This site poses a mixed chemical problem: its leucines, alanines and isoleucine lie among lysines, arginines and acidic residues, so a binder has to cover nonpolar surface while accommodating the charges around it. The target was the double-stranded RNA-binding (DRBM) domain of ribonuclease 3 from Leuconostoc mesenteroides subsp. mesenteroides, and the binder was a 120-residue nanobody.

Target: DFKSRLQERLQTKGSVDIDYQTEKEEQLSDNTQLFEASVSANDKELARGTGKSIKDAEKAAARAALKILED

Starting nanobody: ELQLVESGGGLVQAGGSLTVSCAASGDVDGILAMGWSRQAPGKERELVAEIKVFNFIHYADTVKGRFTISRDNAKNTLYLQMNSLKPEDTAMYYCAALTRYSPGYEFSHWGQGTQVTVSG

The predicted pose of the binder on its target:
Amino acid sequence: DFKSRLQERLQTKGSVDIDYQTEKEEQLSDNTQLFEASVSANDKELARGTGKSIKDAEKAAARAALKILED
Amino acid sequence: ELQLVESGGGLVQAGGSLTVSCAASGDVDGILAMGWSRQAPGKERELVAEIKVFNFIHYADTVKGRFTISRDNAKNTLYLQMNSLKPEDTAMYYCAALTRYSPGYEFSHWGQGTQVTVSG
Repeated sequence: DFKSRLQERLQTKGSVDIDYQTEKEEQLSDNTQLFEASVSANDKELARGTGKSIKDAEKAAARAALKILED
Repeated sequence: ELQLVESGGGLVQAGGSLTVSCAASGDVDGILAMGWSRQAPGKERELVAEIKVFNFIHYADTVKGRFTISRDNAKNTLYLQMNSLKPEDTAMYYCAALTRYSPGYEFSHWGQGTQVTVSG
């Protein structure tokens, strides 16, 4: 789970407050919804992701943040 | 716009030390990682060291123990302290940055480079 992995990665650096925000909600031409979420750590935005639900967008944001932080 | 300007390169004897610097200006608030890459004549550019938000640091195996990357956030300046220099460290050293807008989560902003030459 990308959200759990992101928390584990950042906790190696001490107490980190991870926050997800829904930044955009858009109805597409086929009436499906697209969500954009951001993930921030200690008020520093790390990444954004999209998905067909808020949960999927948050997971995508977490995956992107892990990519940025990978060794 | 984000701009990166390197300085501090020069000629140094093998076994010596040198610090190169990279001043970041403009849109610096979006930076998530900075790093140094180098390119010697006839070789591909290679990552030397990088520092990410929350002080996650990575070094290439060829420089571990000899080079130290650091960043002064108040000055928006990235440093590379190079010790125990070898002739094979001779290269153009480039500063690079990754922002939250960088496509592919790769370094997207680059400086013009500073030459480091190690003789003897």

All structures and binding effects here were computed, not measured. Numbering is sequential along each chain and follows no antibody scheme. Each variant was made from, and compared with, the best design at that point, which I call the parent.

## Variant 1: Y105W

Binder Y105, in CDR3, lay against the target helix at A64, K67 and I68. With tryptophan there, predicted engagement was comparable to the parent's. The indole touched the same residues, so its extra area apparently added little, and tyrosine stayed.

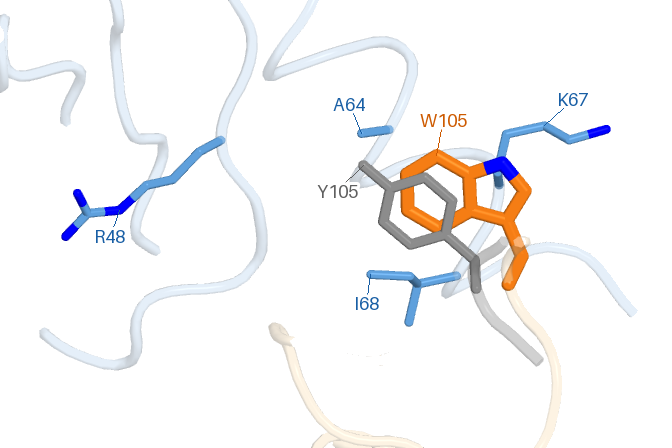
Y105W beside target A64, K67 and I68, with the old side chain gray, the new one orange and target residues blue. Throughout, dashed lines are the polar contacts of just the one model drawn; a bond that most other predictions lack is treated as absent in the text.

## Variant 2: L32Q

Binder L32, in CDR1, nestled against target L46 and I68. L32Q was predicted to make the nanobody a far poorer binder. No reliable bound arrangement emerged, but a polar amide is probably costly to bury against these hydrocarbon side chains.

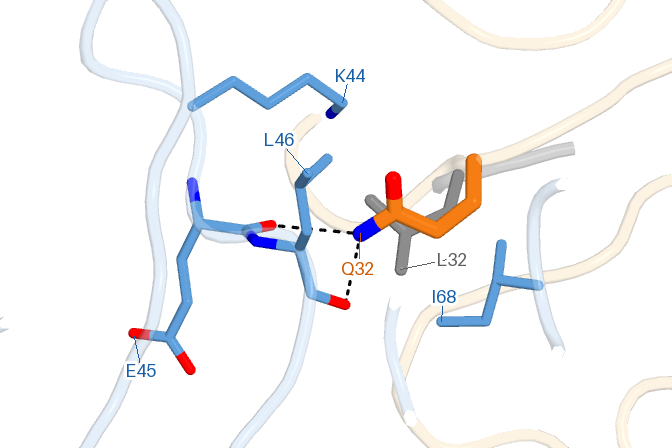
L32Q with target K44, E45, L46 and I68.

## Variant 3: V53A

Binder V53, in CDR2, leaned on target K44. With V53A, computed binding went sharply down. The complex could not be modelled with confidence, and my inference is that trimming valine removed packing the loop needed.

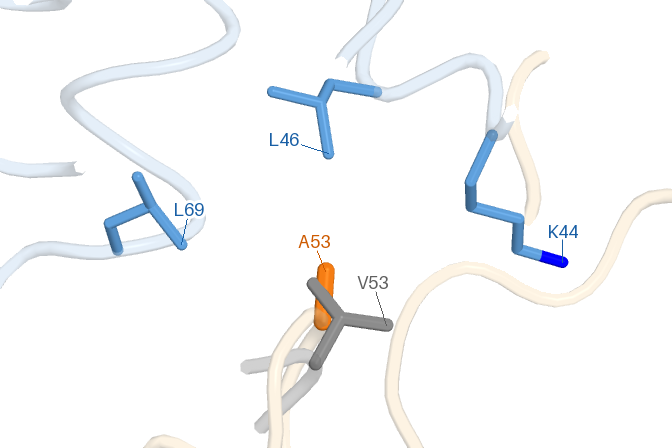
V53A near target K44, L46 and L69.

## Variant 4: F56W

Binder F56, in CDR2, rested on the target helix at R9, L10 and K13. On the prediction, I'd call F56W a heavy loser for binding. Its placement was uncertain, though the indole may simply be too bulky for this spot.

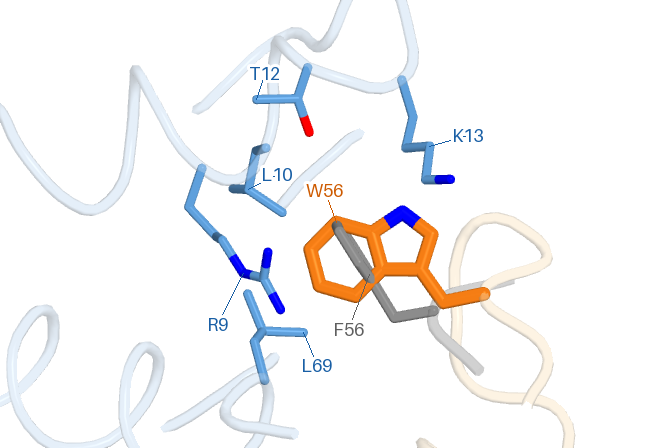
F56W alongside target R9, L10 and K13.

## Variant 5: L32H

This substitution put histidine where binder L32 met target L46 and I68. All told, the variant was predicted to bind much more weakly. There was no trustworthy geometry to inspect, but imidazole, like glutamine's amide, probably brings too much polarity to this patch.

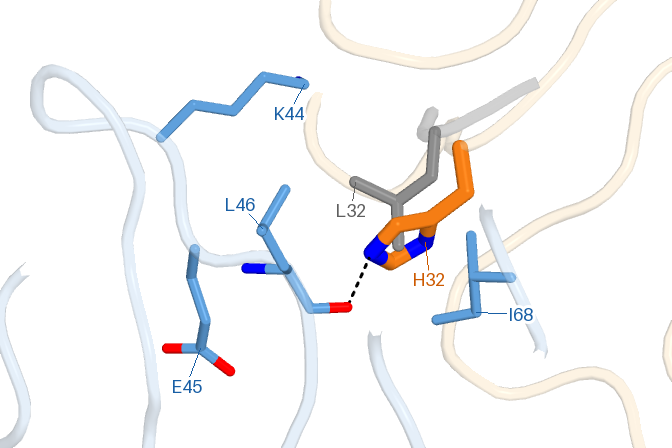
L32H with target K44, E45, L46 and I68.

## Variant 6: F56Y

F56Y added a hydroxyl to the binder ring that contacted target R9, L10 and K13. Modelled engagement was greatly reduced, and no convincing complex was found. Together with the tryptophan result, this suggests a snug site with little tolerance for extra bulk or polar atoms.

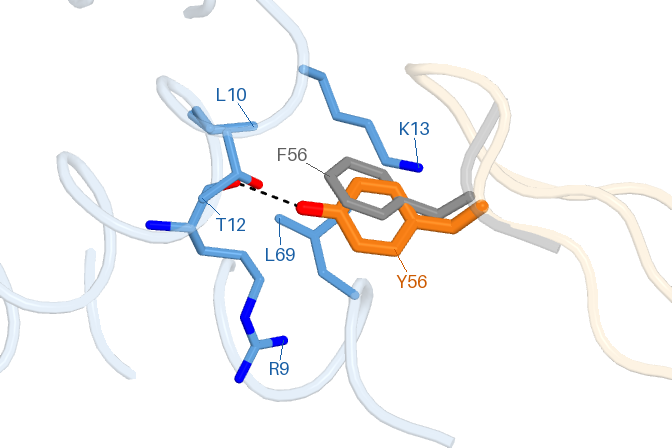
F56Y beside target R9, L10, K13 and L69.

## Variant 7: I31Q

Binder I31, in CDR1, made a backbone hydrogen bond with target K44. I31Q was predicted to leave binding essentially unchanged, and it was not kept.

Q31 only grazed K44. Binder G30 took over from D29 in bonding to K44, while binder H58 and Y101 reached target D71 and A47, respectively. Binder L32 lost target I68, and binder N55 lost its bond to target K13. These gains and losses may have cancelled.

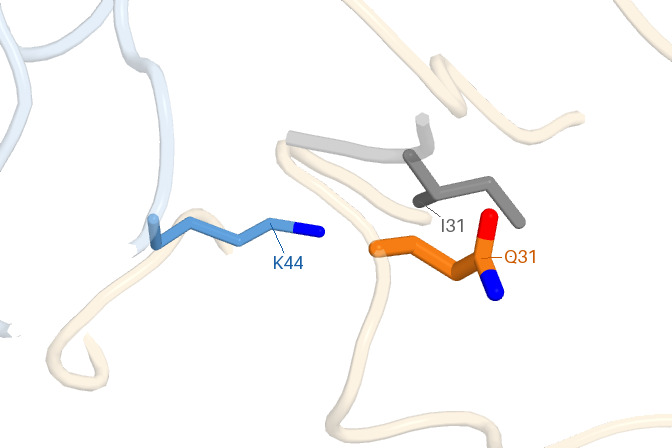
I31Q next to target K44.

## Variant 8: Y105K

Here lysine replaced the binder ring covering target A64, K67 and I68. Computed binding stayed flat, so the parent stood. K105 traded that packing for a salt bridge with target E70, apparently an even exchange.

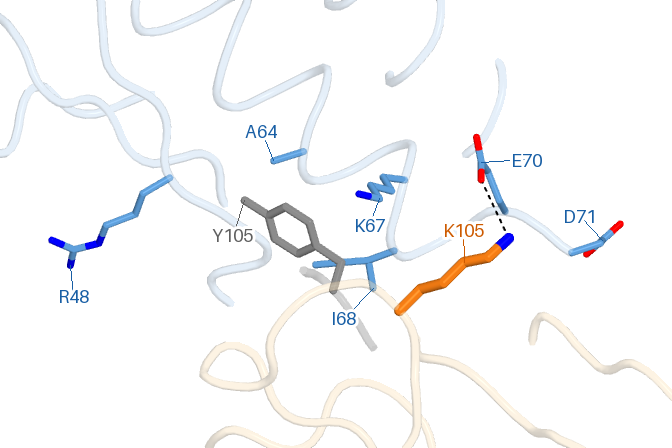
Y105K with target A64, K67, I68 and E70.

## Variant 9: N55D

Binder N55, in CDR2, shared a backbone hydrogen bond with target K13. I'd call N55D a predicted winner, and it became the parent. D55 kept the same bond, so the contacts don't explain the gain. Longer-range attraction between the carboxylate and target R9 and K13 is one possibility.

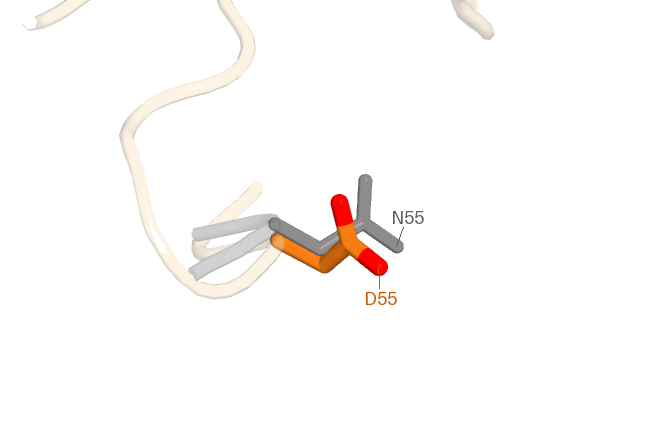
N55D, with no target residue close enough to be drawn.

## Variant 10: L32V

L32V shortened the binder side chain spanning target L46 and I68. Overall, the variant was expected to bind more weakly than the N55D parent. V32 kept I68 but lost L46, and binder R100 came close to the like-charged target K44. Valine seems to lack the reach, and repulsion may have added to the cost.

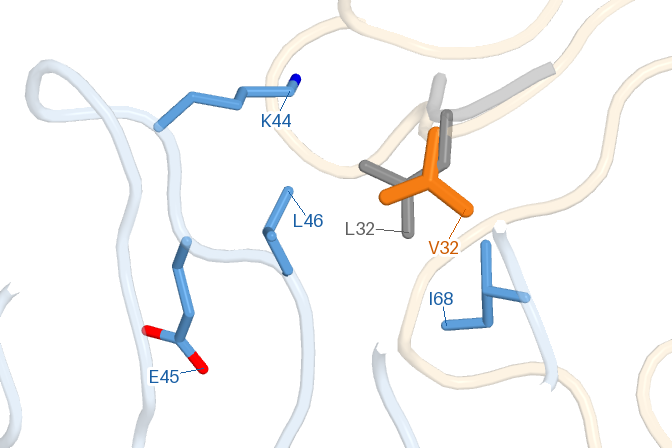
L32V near target K44, L46 and I68.

## Variant 11: K52T

Binder K52, in CDR2, hydrogen-bonded to the backbone of target I68, L69 and E70 and lay against L69. Threonine there reduced predicted engagement drastically, leaving no dependable model of the complex. Lysine's long chain can deliver an ammonium group to exposed carbonyls at a helix end, which short, neutral threonine presumably could not mimic.

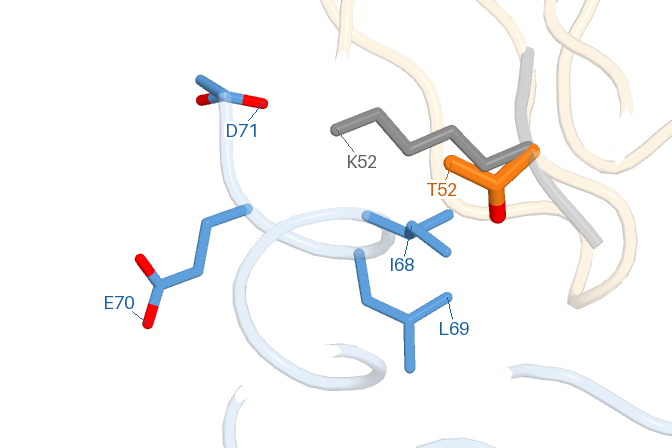
K52T laid onto the parent's pose, with target I68, L69, E70 and D71.

## Variant 12: F56Y with D55 present

Tyrosine again replaced binder F56, which in this parent touched target L69 as well as R9, L10 and K13. The prediction was for a much poorer binder, with no settled binding mode. D55 apparently did nothing to make the hydroxyl easier to accommodate.

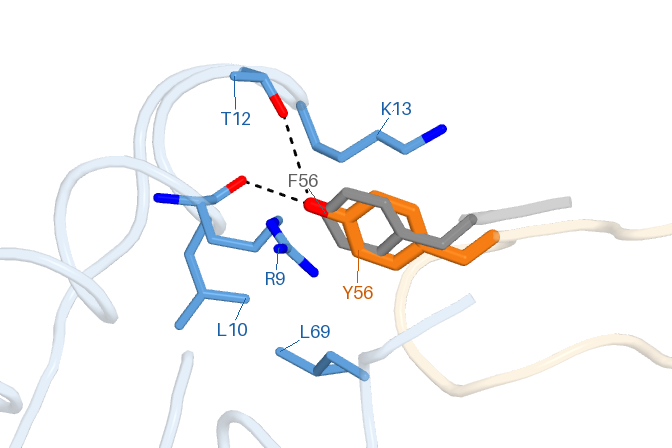
F56Y among target R9, L10, T12, K13 and L69.

## Variant 13: L32Y

L32Y placed a phenol where the binder's leucine contacted target L46 and I68. Predicted binding went up, making L32Y/N55D the parent.

Y32 retained both contacts, extended over target E45 and A47, and hydrogen-bonded to E45. Unlike glutamine or histidine, it plausibly offered a broad nonpolar face while carrying its polar tip out to a partner. Elsewhere, binder K52 gained a salt bridge with target D71, and binder V53 and F54 picked up target L46 and V16, respectively. Binder D29 lost its bond to target K44, and R100 its packing against target E45.

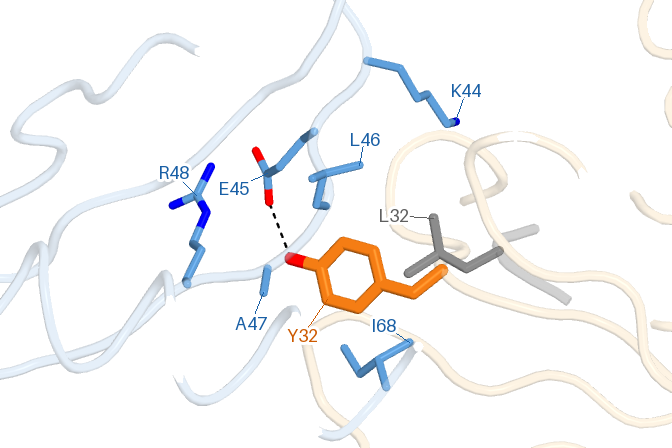
L32Y with target E45, L46, A47 and I68.

## Variant 14: Y32I

Isoleucine replaced binder Y32, which bonded to target E45 and also covered L46, A47 and I68. Going by the calculation, I'd call Y32I a big loser. The bound geometry was unresolved, but isoleucine has neither ring nor hydroxyl, and the valine result hints that beta-branched side chains fit poorly here.

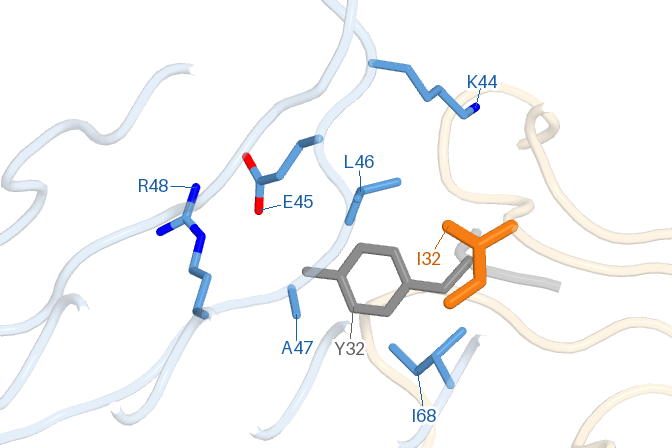
Y32I beside target E45, L46, A47 and I68.

## Variant 15: F54Y

Binder F54, in CDR2, sat among target L10, K13, V16, A41 and N42. All told, the F54Y variant was predicted to bind more strongly, and the substitution was carried forward. Y54 preserved the packing against L10, K13, V16 and A41 and formed a hydrogen bond with N42. Having that partner may be why tyrosine suited binder position 54 but not 56.

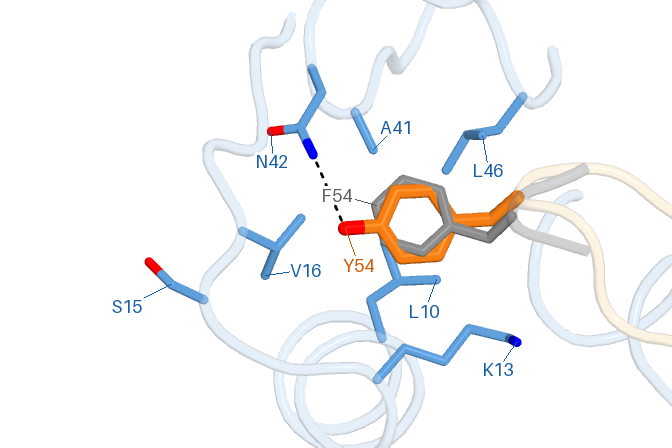
F54Y among target L10, K13, V16, A41 and N42.

## Variant 16: A33V

Binder A33, in CDR1, had no consistent contact with the target. A33V improved modelled engagement over the parent and was kept. V33 only brushed target I68, which hardly explains the result. It may have steadied the loop beside binder Y32.

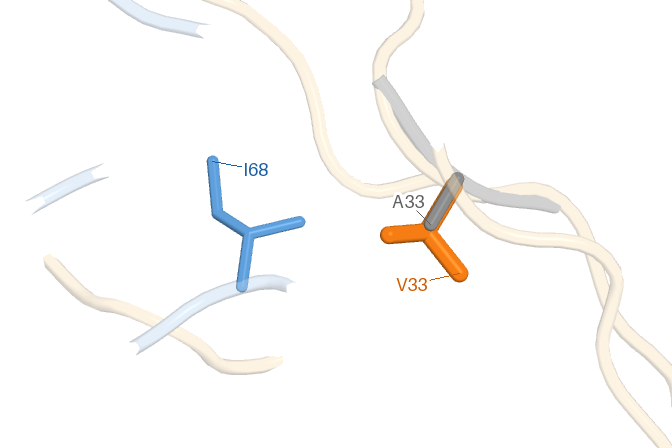
A33V near target I68.

## What this target wants

The best design was L32Y/A33V/F54Y/N55D, predicted to bind far better than the start, with a confidently modelled interface.

Final nanobody: ELQLVESGGGLVQAGGSLTVSCAASGDVDGIYVMGWSRQAPGKERELVAEIKVYDFIHYADTVKGRFTISRDNAKNTLYLQMNSLKPEDTAMYYCAALTRYSPGYEFSHWGQGTQVTVSG

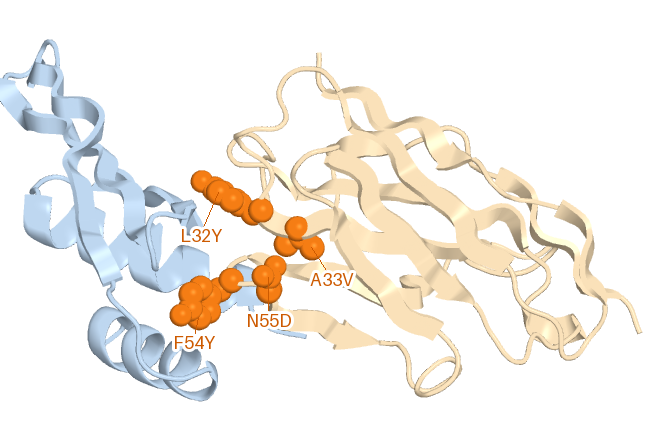
The final complex, with the target pale blue, the binder pale orange and the L32Y/A33V/F54Y/N55D side chains as orange spheres.

The predictions favored an interface carried by CDR2 and binder position 32. Tyrosine did best at 32 and 54, where the ring covered nonpolar surface and found a hydrogen bond with target E45 or N42, respectively. Position 56 preferred plain phenylalanine, 53 a valine that ended up against target L46 and L69, and 52 a lysine reaching the target's backbone and D71. Aspartate at 55 and valine at 33 were also favored, for less certain reasons, while 31 and 105 tolerated the substitutions tried.

The predictions argued against glutamine, histidine or beta-branched residues at binder position 32, against shortening 52 or 53, and against a larger or hydroxylated ring at 56.